Reading a minibinder interface on a diguanylate cyclase

This site on a diguanylate cyclase from Thermotogales poses a problem of mixed chemistry. Its helices display aromatic and aliphatic side chains, while nearby loops offer charges and exposed backbone. A partner, here a 92-residue minibinder, has to cover the greasy surface without stranding polar groups away from water.

Target sequence: MDGFHKLLTGEWVDSITRLPNHEFAKRIVDQLKQSEDLFYLLHVKLKFQASSDDLRNFVLSRVSSVIKHSVRIPKDFVCKMEGNDFCIVLHGIDDKEAKKIASRIKDSLHYLLLTYGSEKIQIDCDIEISTVGGAKDGDRNTL

Starting binder sequence: SIEDEIENSIFETLAESGALEIDVDRQEAKLSVVDYDTGITTEVTVKLIDNEVYGYDEDGNKLSLEEWKELLKKMLRIVEKNMRKDREALNN

Structure prediction before any mutation:
């Protein structure tokens, strides 16, 4: 019940994007480290210029929607990290599929046309792909 | 407590599977999983009322503590089964 209490009060929710925040994401990732299953993590680092907090929040909200449309809901987990970053947890895929999803996100953000008042906002990102889980005590890639 | 840590671990596993939708403004969340074999969805709605957390089934009935634990265990078994099927598909 404690985890639900923290989500429902907003303690583990990013107020701008309404996604799970970095504190909740850390708990999920720490749990996945103990899993026999292999998970892919996409760390999305946004690049854009914002003249105000309102503009930044607008961009973050729009980007969160693009990311959610680029993944397999509800199977994939999307969260807001610190700064202007996002993380996606992917299960049941291989390296090729993870790269394809990362490329789709990057393309979708690159071609996203945003206008806020009279300002036009160009967005780009760097996406780092990593893995978590998939190995147990003493387990190795034996060939 | 140990029981709270187990319940949190189940919750985190279900949330990680993408089963969780949150509405902080309404103080509600929906936790749902689809059984890949049957196509049947199992859901629970979770509400914060007077600073206490309550679970509700698909019919809107408030769950007892025992019903809550059994529902979470059922949902976890579905997630674990789905993950095994995904893992098998990757190996083929």

All structures and outcomes here are computed rather than measured. Each variant is built on the running best, initially the starting binder, and compared with it.

At the start, the binder's first helix lies along target Phe4, Phe24 and Ile28. Its strands cover target Phe4, His5 and Leu8, and its second helix reaches target Asp37, Lys75 and the loop around Gly92.

The first variant is Ser9→Asn + Arg87→Lys + Leu90→His. In the first helix, binder Ser9 hydrogen-bonds to target Gln31. In the second, Arg87 forms a salt bridge with target Asp37, and Leu90 rests on target Gly92, Ile93 and Asp94. Placed in the running best, these mutations shift predicted binding very unfavorably and are dropped. No reliable bound arrangement emerges, so the new contacts are unknown and no single mutation can be blamed.

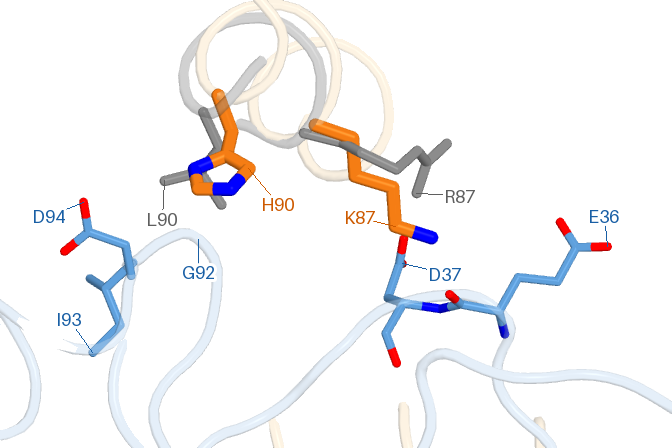
Leu90→His and Arg87→Lys are laid onto the earlier pose near target Asp37, Gly92, Ile93 and Asp94, with old side chains gray, new ones orange and target residues blue. Only one of the repeated predictions is pictured each time, with dashes for its possible hydrogen bonds; the text goes by what most predictions agree on, which may be fewer bonds.

Glu16→Tyr changes a first-helix residue lying against target Ile28, Leu32 and Phe39. It seems to help predicted binding greatly and is carried forward. Tyrosine touches the same residues, so the likely gain is in chemistry: a carboxylate is costly to strip of water beside hydrophobic side chains, whereas an aromatic ring suits them.

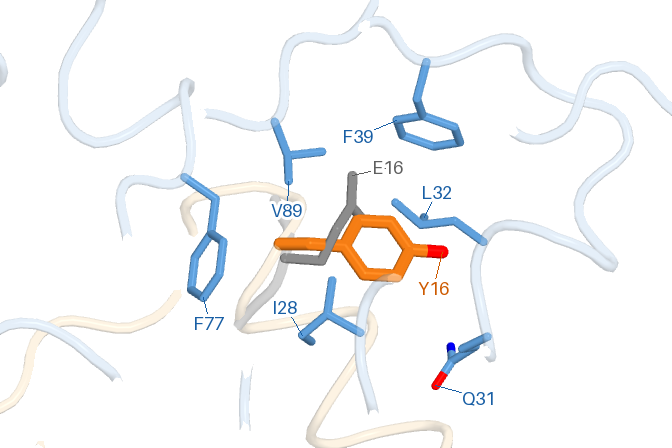
Glu16→Tyr is shown with target Ile28, Leu32 and Phe39.

Gly18→Trp alters a binder loop residue that grazes target Pro74 and Lys75. The variant performs worse than the running best in the prediction and is set aside. The large ring only brushes target Pro74, while binder Phe11 loses contact with target Phe4 and Leu7. The loop may need glycine's backbone freedom to seat the neighboring helix.

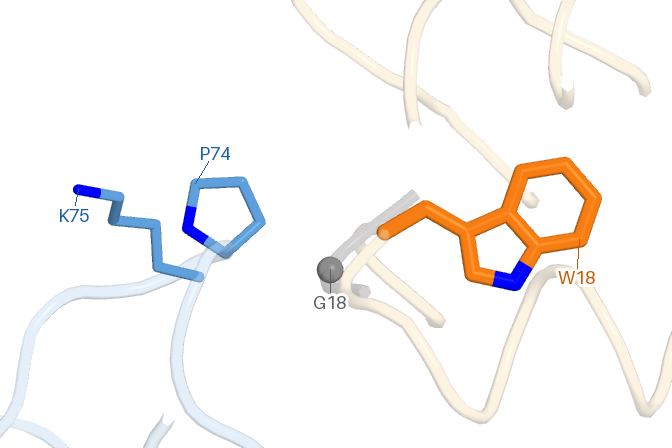
Gly18→Trp is shown beside target Pro74 and Lys75.

Next comes Val53→Arg + Leu90→Asp. Binder Val53, on the fourth strand, touches target Met1, Phe4 and His5, and Leu90 now touches target Ile93. In this binder, the pair sharply reduces predicted binding and is dropped. Arginine retains only target Phe4, and aspartate hardly reaches target Gly92. Both put charge where a nonpolar side chain made contact, a plausible cost at either position.

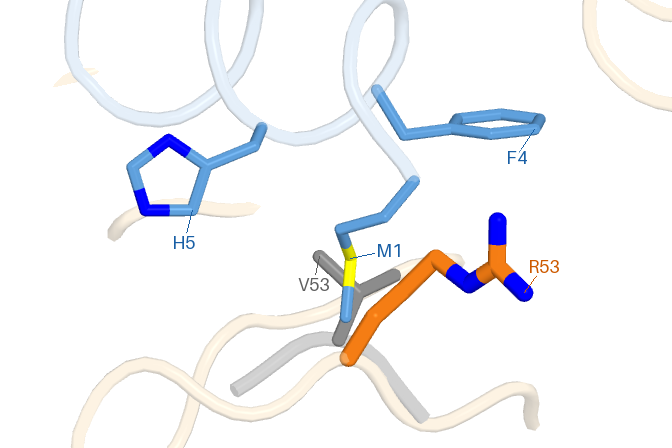
Val53→Arg is shown with target Met1, Phe4 and His5.

Ala15→Ile + Asp86→Gln changes both binder helices, where Ala15 contacts target Phe24 and Asp86 pairs with target Lys75. Think of this as a predicted downgrade to binding, so neither mutation stays. Isoleucine meets target Phe77 instead, and glutamine trades the salt bridge for a hydrogen bond to target His91 and contact with Gly92. Crowding at position 15 or the lost charge pair could be responsible.

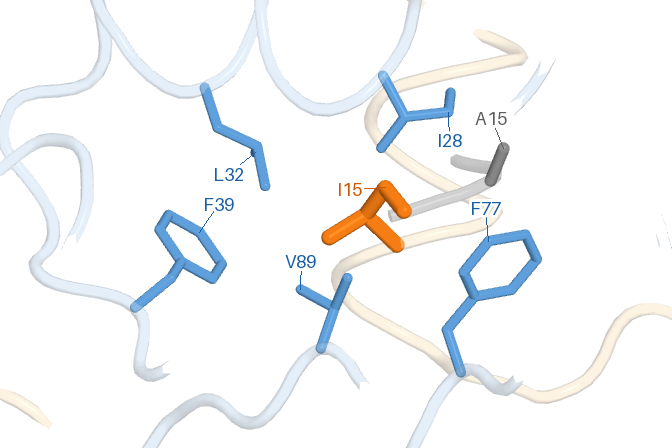
Ala15→Ile is shown near target Ile28, Leu32, Phe39 and Phe77, with the old binder laid onto the new pose.

Asn8→Asp + Leu14→Val lies in the first helix. Binder Asn8 skims target Asp2, Gly3 and Arg27, and Leu14 has no consistent partner. Placed in the running best, the pair shifts predicted binding favorably, and both are kept. The binder settles into a different pose, with Val14 against target Phe24, Ile28 and Phe77 and Asp8 making no lasting contact. The shorter valine may let the helix nestle into this hydrophobic patch, though its effect is not isolated.

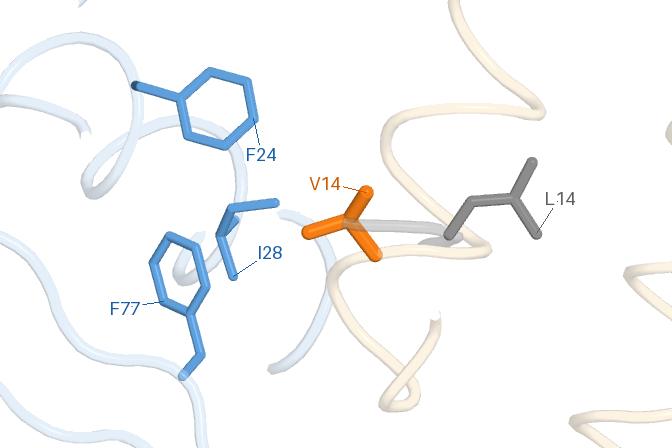
Leu14→Val is shown with target Phe24, Ile28 and Phe77.

In Ile10→Met + Leu20→Phe, the first-helix isoleucine touches target Phe4 and the first-strand leucine touches target Phe24. The pair seems neutral for predicted binding and is not adopted. Both contacts survive and binder Phe20 adds target Leu7, but binder Val14 loses target Phe77. Gains and losses may cancel.

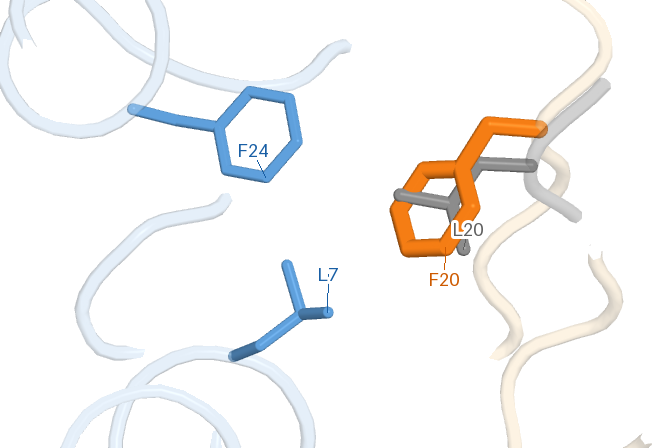
Leu20→Phe is shown with target Leu7 and Phe24.

Lys47→Asp reverses a charge on the third strand, at a residue only just reaching target Leu8. The variant is predicted to perform worse than the running best and is discarded. Aspartate makes the same marginal contact. Some first-helix contacts disappear, but nothing local explains the result.

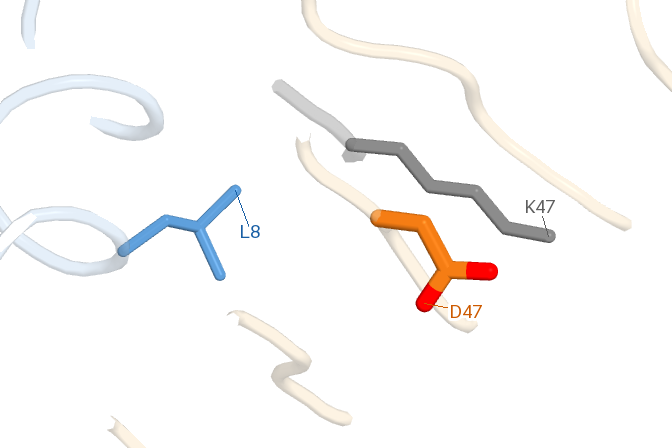
Lys47→Asp is shown beside target Leu8.

Trp68→Tyr shrinks a second-helix ring that lies on target Met1 and Phe4. In this binder, it does not appreciably alter predicted binding, and tryptophan stays. Tyrosine merely grazes target Phe4, while binder Glu7 and Asp8 gain salt bridges to target Arg27, which may offset the lost packing.

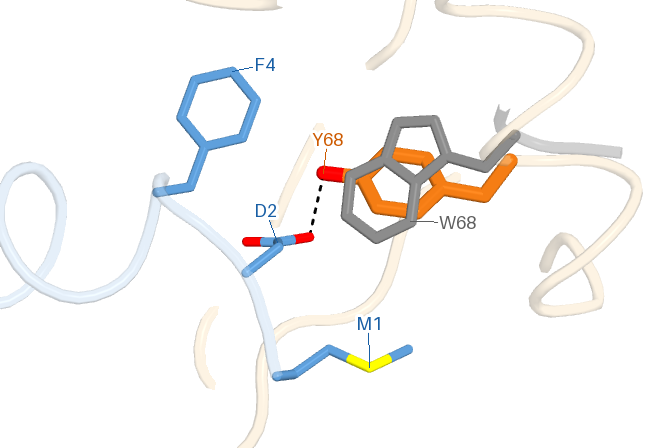
Trp68→Tyr is shown with target Met1, Asp2 and Phe4.

Asp4→Glu + Glu12→Lys + Val53→Phe combines two first-helix mutations with one on a strand. Binder Asp4 has no regular partner, Glu12 leans on target Gln31, and Val53 touches target Met1 and Phe4. Think of the set as a predicted upgrade to binding, with all three carried forward. Binder Glu4 remains free and Lys12 keeps target Gln31, while the new ring spans target Met1, Phe4, His5 and Leu8. That wider coverage is a plausible reason, but the charge reversal or a new salt bridge from binder Asp8 to target Arg27 may contribute.

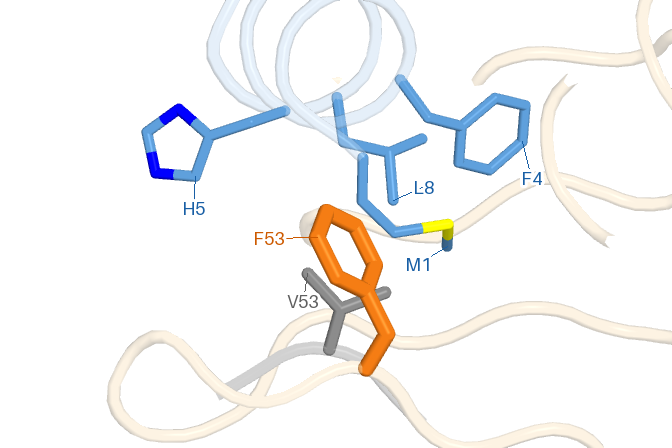
Val53→Phe is shown with target Met1, Phe4, His5 and Leu8.

Lys12→Phe + Ala29→Glu replaces the lysine on target Gln31 and a second-strand alanine that skirts target Phe4 and Leu8. Placed in the running best, the pair shifts predicted binding very unfavorably and is dropped. The complex is too uncertain to read contacts from. A carboxylate beside hydrophobic residues could be costly, as could a rigid ring at position 12.

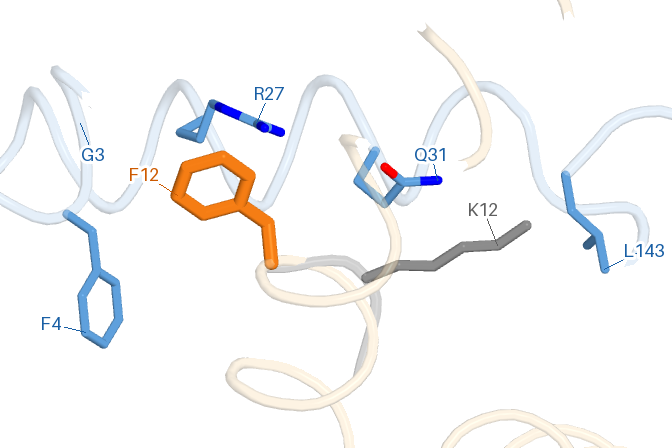
Lys12→Phe is laid onto the earlier pose, with target Gly3, Phe4, Arg27 and Gln31 drawn.

Glu3→Ile + Glu7→Val removes two first-helix acids. Binder Glu3 brushes target Met1, while Glu7 rests on that methionine and hydrogen-bonds to the backbone of target Asp2, Gly3 and Phe4. The pair seems to hurt predicted binding and is not kept. Isoleucine finds no stable contact, and valine only skims target Asp2 and Phe4. Glutamate probably caps the exposed amides at the start of the target helix, which a hydrocarbon side chain cannot do.

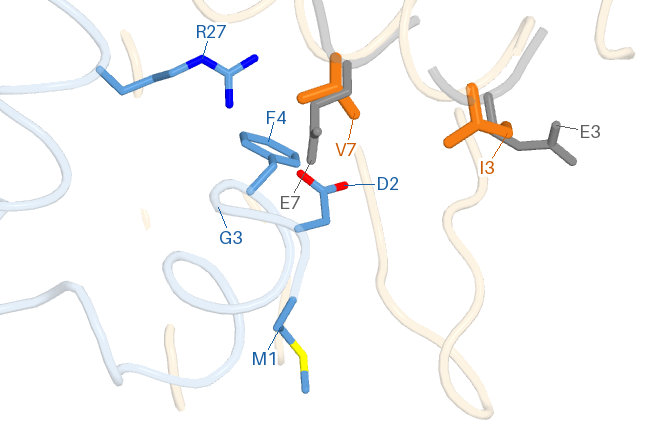
Glu7→Val and Glu3→Ile are shown with target Met1, Asp2, Gly3 and Phe4.

In Leu48→Phe + Arg87→Val, the third-strand leucine covers target His5 and Leu8, and the arginine pairs with target Asp37. The variant performs far worse than the running best in the prediction and is set aside. Phenylalanine keeps only target His5, and valine has no lasting partner. Losing the salt bridge, the leucine's fit or both could explain the drop.

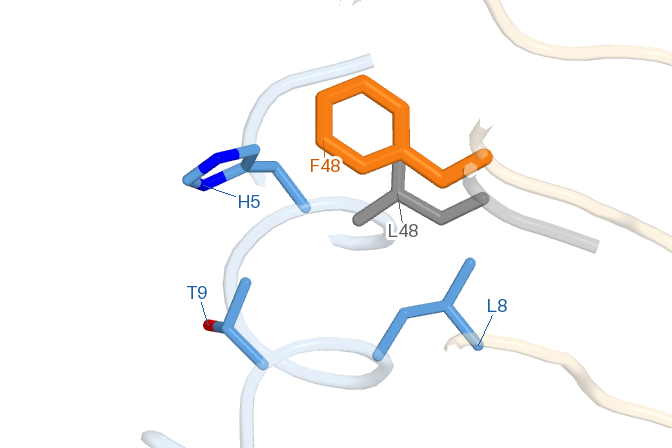
Leu48→Phe is shown with target His5, Leu8 and Thr9.

Gln27→Leu + Phe53→Val changes a second-strand residue at the fringe of target Leu8 and Thr9, along with the ring covering target Met1, Phe4, His5 and Leu8. In this binder, the pair reduces predicted binding and is discarded. Leucine stays peripheral and valine holds only target Phe4, so reduced coverage at position 53 is the likelier cause.

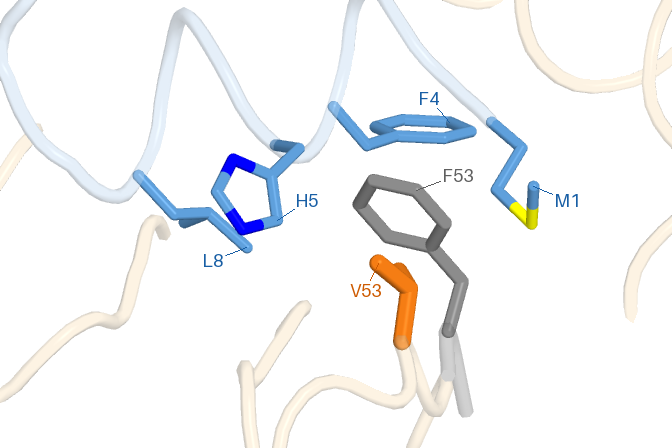
Phe53→Val is shown with target Met1, Phe4, His5 and Leu8.

Lys12→Glu + Phe53→Leu + Leu90→His replaces that same ring, the lysine on target Gln31 and the leucine on target Gly92 and Ile93. Think of it as a large predicted downgrade to binding, leaving the running best unchanged. Glutamate scarcely reaches target Gln31, binder Leu53 misses target Leu8, and histidine keeps target Ile93 while hydrogen-bonding to Glu97. The new bond apparently cannot make up for thinner packing across these sites.

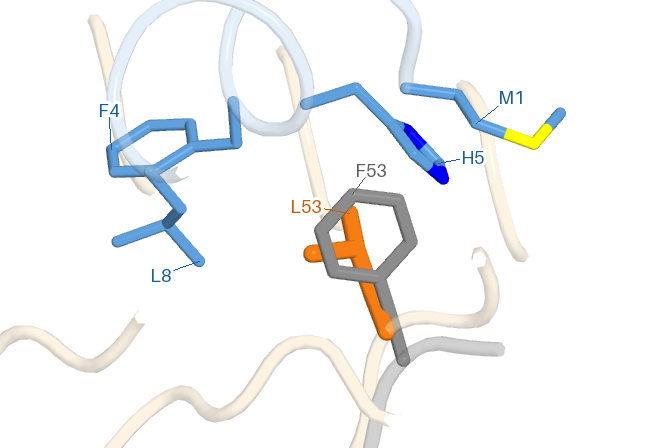
Phe53→Leu is shown with target Met1, Phe4, His5 and Leu8.

Asn51→Gly removes a binder loop side chain that hydrogen-bonds to target His5. Placed in the running best, it leaves predicted binding about where it was, and asparagine stays. Glycine makes no consistent contact. The bond is probably worth little because water can satisfy both partners.

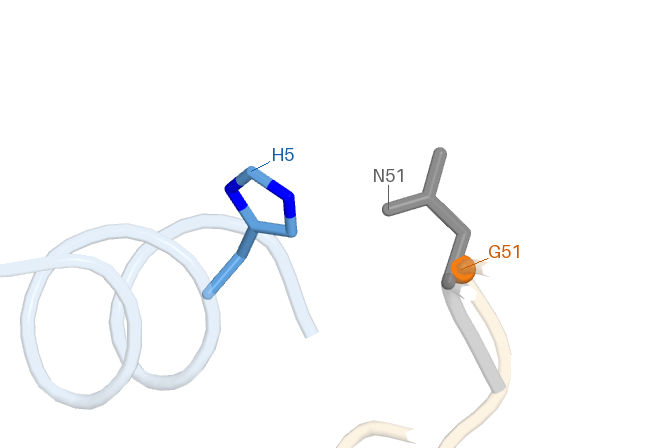
Asn51→Gly is shown beside target His5.

Ile10→Phe + Phe53→Val changes the first-helix residue on target Phe4 and the strand residue over target Met1, Phe4, His5 and Leu8. The pair seems to help predicted binding, and both are kept. Binder Phe10 reaches target Phe4 and Leu7, Val53 holds target Phe4 and His5, and binder Glu7 gains a salt bridge to target Arg27. Because Phe53→Val fares worse when paired with Gln27→Leu, the new ring probably supplies the gain, although neither mutation is tested alone.

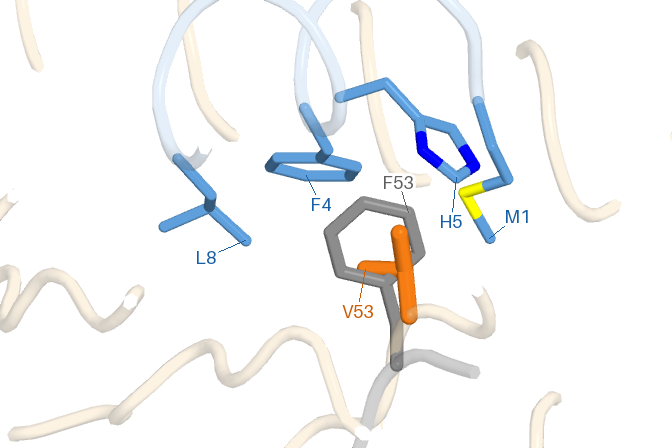
Phe53→Val is shown among target Met1, Phe4, His5 and Leu8.

This variant is the best overall, with a confidently modelled interface and far better predicted binding than the start. It carries Asp4→Glu + Asn8→Asp + Ile10→Phe + Glu12→Lys + Leu14→Val + Glu16→Tyr.

Final binder sequence: SIEEEIEDSFFKTVAYSGALEIDVDRQEAKLSVVDYDTGITTEVTVKLIDNEVYGYDEDGNKLSLEEWKELLKKMLRIVEKNMRKDREALNN

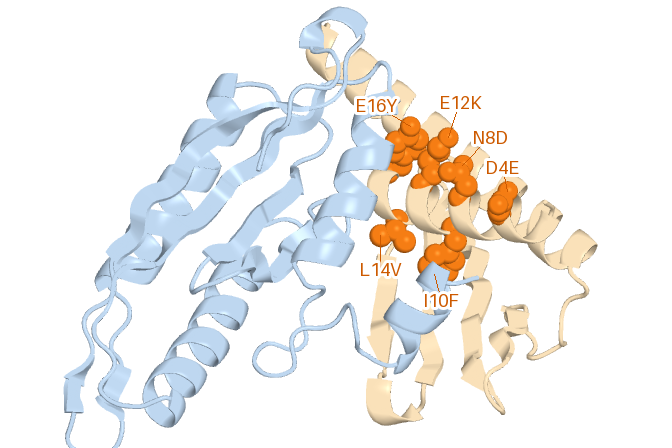
The whole final complex shows the target in pale blue and the binder in pale orange, with side chains that differ from the start as orange spheres.

The predictions favor a first helix with a well-fitted hydrophobic face. The clearest evidence is for tyrosine over glutamate at binder position 16, against target Leu32 and Phe39. The best design also sets aromatic rings at positions 10 and 11 against target Phe4 and Leu7, and compact residues at 14 and 15 near target Ile28. On the strands, it keeps leucine at 48 and a nonpolar residue at 53, whose preferred size seems to depend on its neighbors.

Around this core, the predictions favor binder Glu7 at the start of the target's first helix, binder Asp86 and Arg87 opposite target Lys75 and Asp37, and binder Leu90 on target Gly92 and Ile93, though this evidence comes from combined mutations. They disfavor tryptophan in place of binder Gly18 and aspartate in place of binder Lys47, and they suggest avoiding new charges against hydrophobic surface or the loss of the second helix's salt bridges.